A lone tryptophan, just past a pair of glycines near the end of the chain, marks one edge of the binding site on this MoaD/ThiS family protein from a Bacillota bacterium. The binder is a 79-residue minibinder.

Target: MQIRVKLFGMMRDRFGDRSELVLELQPGATLMDARRELGIEEEGYLVTIVNGRYVPMEHELKDGDEIALFPPVSGGWAAKKE

Starting binder: GFEIARVIFVDGGHPLIFLLQDRDTGARVYVWQDRNGRIEVDPKEETEEGRAAKRAVEEQFSDDTLRAIMRFLRRLKAQ

Every structure and verdict here is a computer prediction, and none comes from an experiment.

That tryptophan, W77, ends a target loop running from P71. Beside the loop lies a largely hydrophobic strand surface, including F8, V47, I49, Y54 and F70, which the binder initially covers with I8, V10, I17, Y30 and W32. Each candidate mutates the incumbent, the best design so far, and is compared with it.

## Position 17

Q: What does I17E do?

A: It ranks worse. In the starting design, I17 on the binder's second strand rests against target I49 and F70. With glutamate, no reliable binding pose emerges, probably because a charge is costly to bury against these nonpolar side chains.

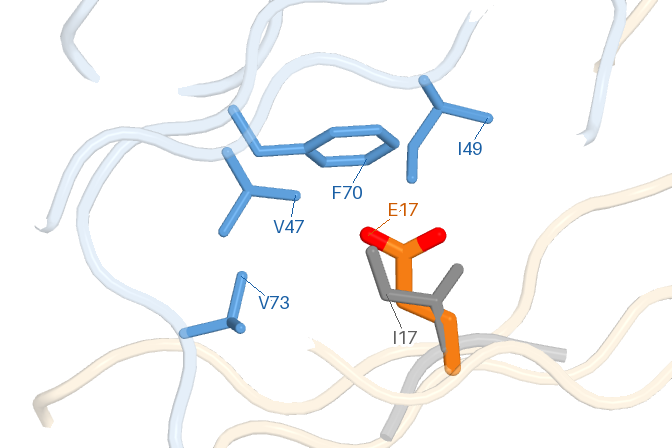
I17E overlaid on the earlier pose near target I49 and F70, with the old side chain gray, the new one orange and target residues blue. Each close-up shows one of several predicted models, with close polar atoms joined by dashes; the text counts only contacts that most of the models share.

## Positions 10 and 15

Q: How does V10I+P15A fare?

A: This candidate ranks better and becomes the incumbent. Both mutations sit in one binder loop. Isoleucine keeps valine's contacts with target V47 and Y54 and also reaches V73, which alanine touches as proline did. Binder I8 gains target G52, while I17 loses I49. Fuller hydrophobic packing may explain the gain, but neither mutation can be credited alone.

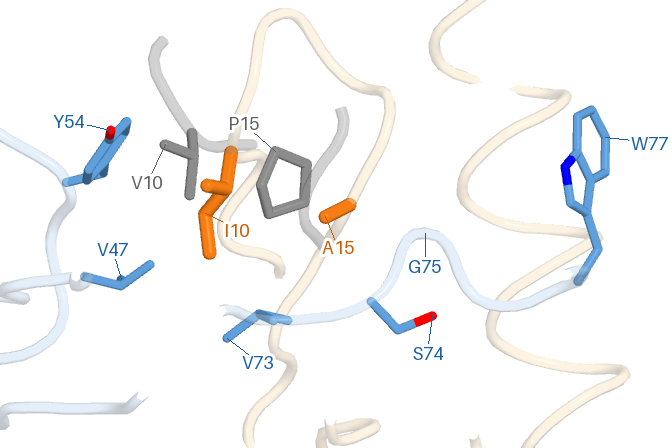
V10I+P15A beside target V47, Y54 and V73.

## Positions 17 and 33

Q: What comes of I17M+Q33H?

A: The pair is expected to hurt badly. In the incumbent, I17 meets target F70 and V73, while Q33 on the third strand hydrogen-bonds to the backbone of target S74 and G76. The candidate cannot be placed with confidence, and either mutation could be responsible.

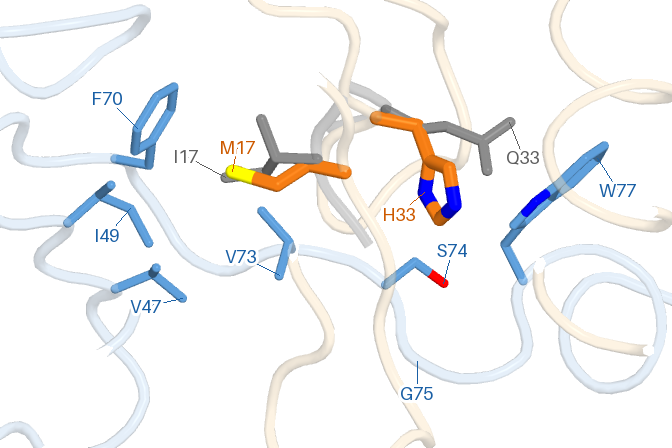
I17M+Q33H near target F70, V73, S74 and G75.

## Position 14

Q: Does H14P change the ranking?

A: Yes, it ranks better and is carried forward. The loop histidine only grazes target G75, whereas proline lies against G76. Proline restricts the backbone and may hold the loop in a shape suited to this glycine-rich stretch. Elsewhere, binder E45 gains a salt bridge to target K6 and D11 settles against Y54, although some contacts lapse, including binder I10 with V73.

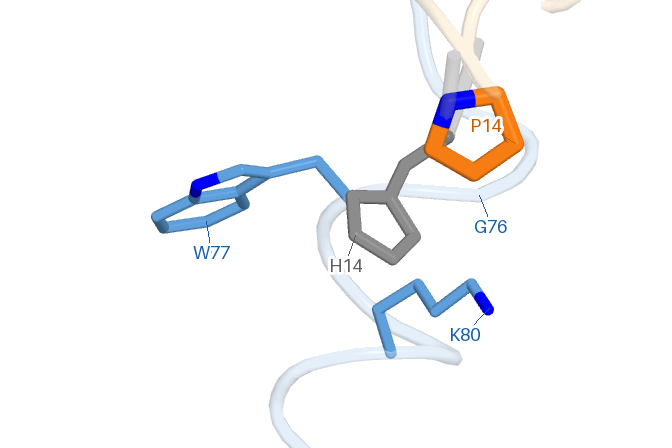
H14P beside target G76 and W77.

## Position 45

Q: What happens with E45D?

A: It is expected to help, and joins the incumbent. Either acid in this binder loop forms a salt bridge with target K6 while sitting near the like-charged E66. The shorter aspartate might give up less flexibility on binding, but the unchanged contacts do not explain the gain.

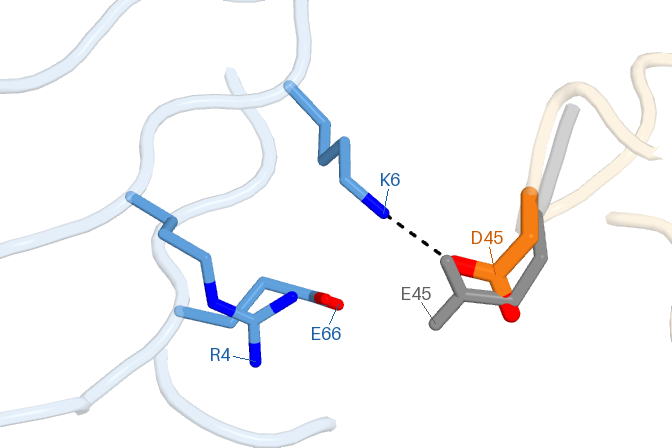
E45D near target R4, K6 and E66.

## Position 14 again

Q: How does P14A compare?

A: It ranks far worse. The incumbent's proline nestles against target G75 and W77, but alanine merely brushes G75. Binder I10 regains target V73, while D11, I17 and D34 lose contacts with Y54, I49 and S74 respectively. Proline seems to supply both a packing surface and a loop shape that its neighbors rely on.

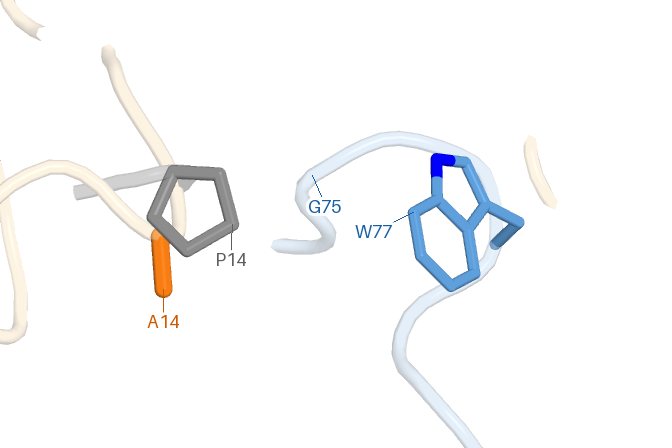
P14A beside target G75 and W77.

## Position 33

Q: What is the effect of Q33E?

A: The ranking stays about the same, so the incumbent stands. Both residues hydrogen-bond to target S74 backbone to backbone, which needs no particular side chain and may explain the tolerance. Glutamate also leans on S74, while binder D34 loses its hydrogen bond there.

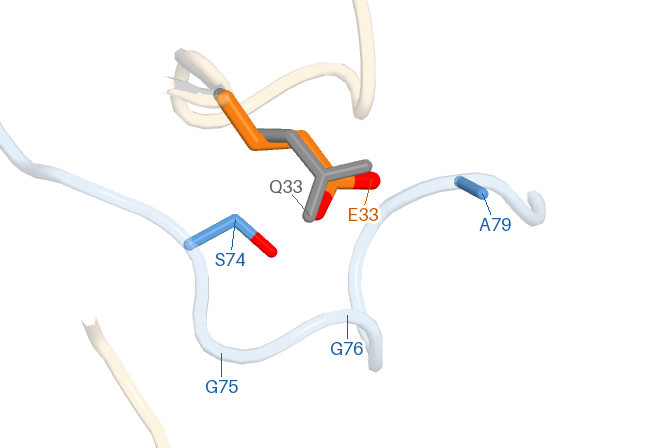
Q33E near target S74, G75 and G76.

## Position 59

Q: Where does E59R land?

A: It ranks roughly level with the incumbent and is not kept. Neither residue at this spot on the binder's first helix makes lasting contact with the target, which plausibly explains why reversing the charge matters so little.

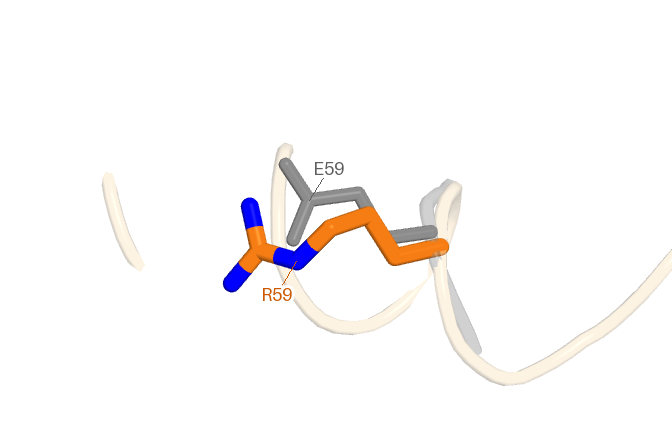
E59R, with no target residue near enough to draw.

## Position 9

Q: What does F9P do?

A: It is expected to hurt. Phenylalanine and proline alike only skim target Y54, so the contacts offer no explanation. Proline lacks the backbone NH used in strand pairing and may distort the first strand, which positions binder I8 and I10.

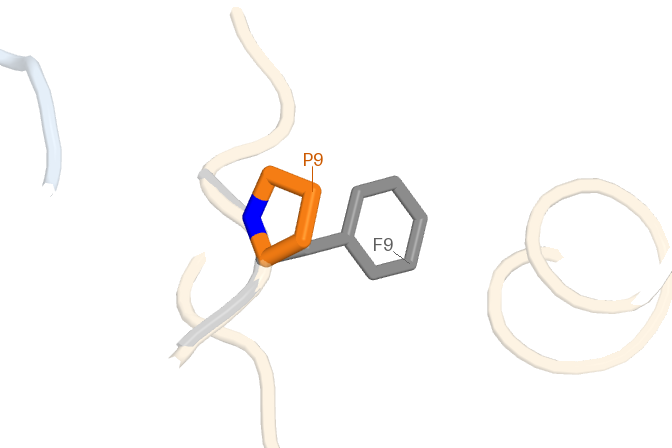
F9P, with no target residue close enough to show.

## Position 70

Q: How does M70L perform?

A: This candidate ranks worse. Position 70, on the binder's second helix, has no stable target contact with either residue. Even so, binder R6, I8 and I17 lose packing against target G52, Y54 and I49 respectively, while Q33 and R74 gain contacts with S74. Branched leucine may shift the binder's internal packing and, with it, the binding face.

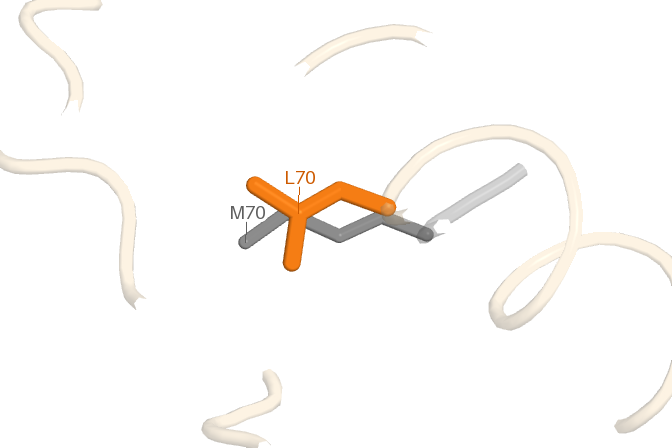
M70L, with no target residue within drawing range.

## Position 46

Q: Does E46D make a difference?

A: Hardly any, and the incumbent remains. By now this binder loop residue makes only glancing contact with target S19, as does aspartate, so shortening it probably costs little. Binder R74 stops packing against target G75 without an evident penalty.

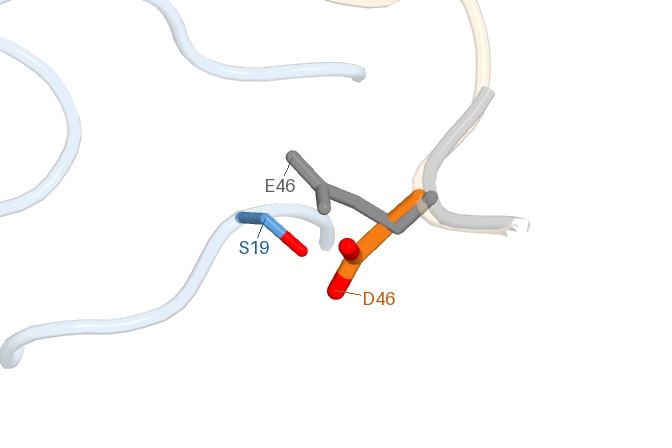
E46D beside target S19.

## Positions 15 and 34

Q: What follows from A15I+D34T?

A: The candidate ranks far worse. Alanine touches only target V73, while isoleucine extends to S74 and G75. On the third strand, threonine loses D34's backbone hydrogen bond to target S74 and just brushes it and P72. Despite new contacts elsewhere, binder P14 loses target G75 and I17 loses I49. Crowding at 15 or the missing bond could be the cause.

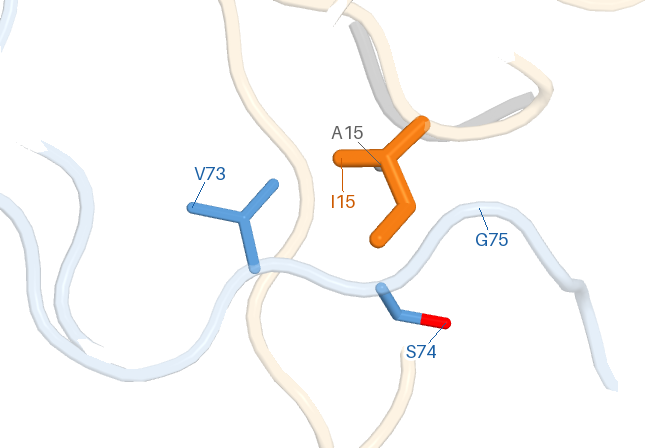
A15I beside target V73, S74 and G75.

## Positions 9 and 33

Q: How does F9P+Q33E fare?

A: Together they are expected to hurt greatly. Position 9 still skims target Y54, and position 33 keeps its backbone bond to S74, but binder A15, I17 and D34 lose contacts with V73, I49 and S74 respectively. The single mutations point to F9P as the main liability, though the larger drop suggests Q33E may compound it.

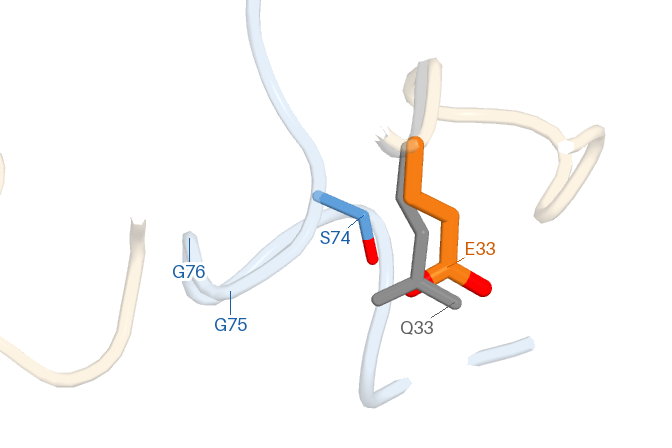
Q33E near target S74, G75 and G76.

## Positions 6 and 9

Q: What about R6Q+F9P?

A: It ranks far below the incumbent. On the first strand, R6 hydrogen-bonds to the backbone of target N51 and G52. Glutamine keeps G52 and removes the like-charge pairing with target R53, but loses N51. Position 9 again only grazes target Y54. Since F9P alone hurts less, losing arginine's reach may add to the damage.

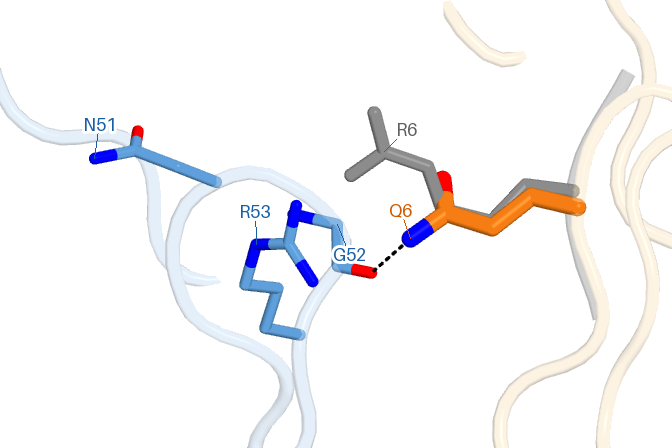
R6Q beside target N51, G52 and R53.

## Positions 15 and 16

Q: What does A15M+L16H bring?

A: It ranks much worse. Methionine loses alanine's contact with target V73, while histidine on the second strand presses against V73, which leucine only brushed. Binder I17 also loses V73, I8 loses target Y54, and D34 loses its bond to S74. The segment may be sitting differently, but the two mutations cannot be separated.

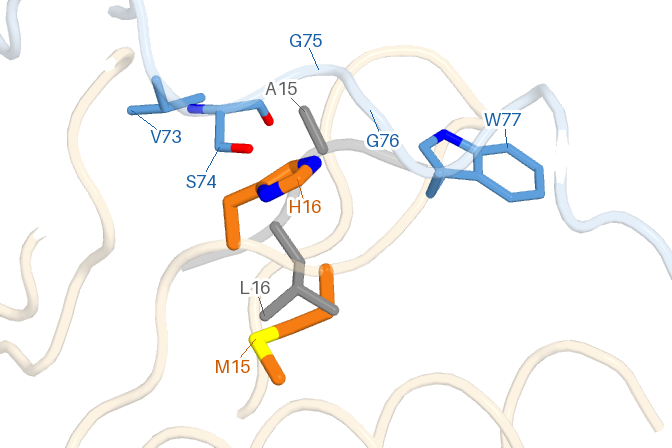
A15M+L16H near target V73, S74 and W77.

## Position 17 again

Q: What is the result of I17T?

A: It is expected to hurt severely. The incumbent's I17 fits against target I49, F70 and V73, and threonine yields no dependable pose. Threonine shares isoleucine's branching but is smaller and polar, suggesting that this patch needs nonpolar bulk as well as shape.

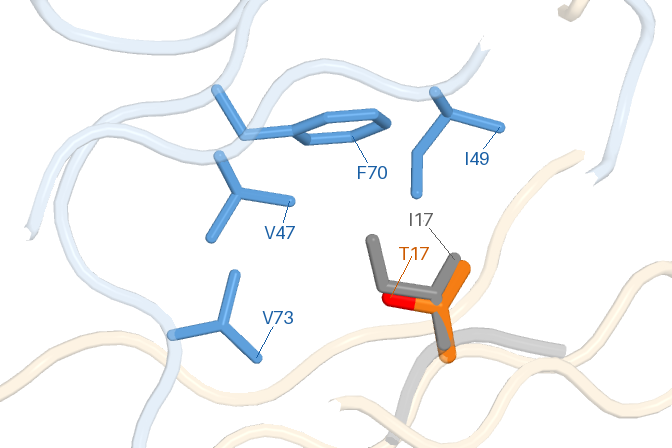
I17T overlaid on the earlier pose, near target V47, I49, F70 and V73.

## Aspartate at position 14

Q: How does P14D rank?

A: It ranks worse. Aspartate stays against target G75 but gives up proline's contact with W77, and a new hydrogen bond from binder D11 to target Y54 does not compensate. As with alanine, losing the ring's packing and rigidity is a plausible cause.

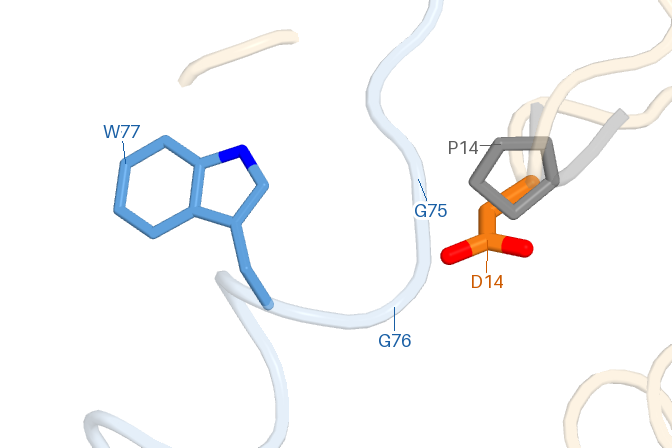
P14D beside target G75, G76 and W77.

## What the target wants

The best design carries V10I+H14P+P15A+E45D. It ranks far better than the start, and its interface is predicted with confidence.

Final binder: GFEIARVIFIDGGPALIFLLQDRDTGARVYVWQDRNGRIEVDPKDETEEGRAAKRAVEEQFSDDTLRAIMRFLRRLKAQ

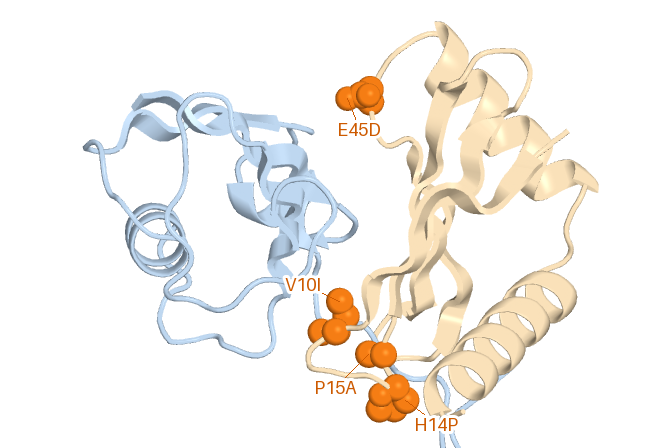
The final complex, with the target pale blue, the binder pale orange and the mutated side chains as orange spheres.

The predictions favor hydrophobic coverage of the target's strands. Binder I8 and I10 cover target V47, I49 and Y54 between them, and I17 meets I49, F70 and V73. Binder Y30 and W32, never varied here, lay aromatic rings over target F70 and its neighbors.

Along the target's loop, the favored arrangement is proline at binder position 14 against G75 and W77, with backbone hydrogen bonds from positions 33 to 35 to S74 and P72. Alanine suits position 15, although larger residues appear only in paired mutations.

At the rim, the best design uses binder R6 to bond to the backbone of target N51 and G52, and R74 to bond to G75. Binder D42, K44 and D45 form salt bridges with target R12, E66 and K6 respectively, with aspartate preferred over glutamate at 45.

The predictions argue against charged or polar residues at binder position 17, proline at 9, alanine or aspartate at 14, and leucine at 70. The single mutations tried at 33, 46 and 59 are expected to matter little.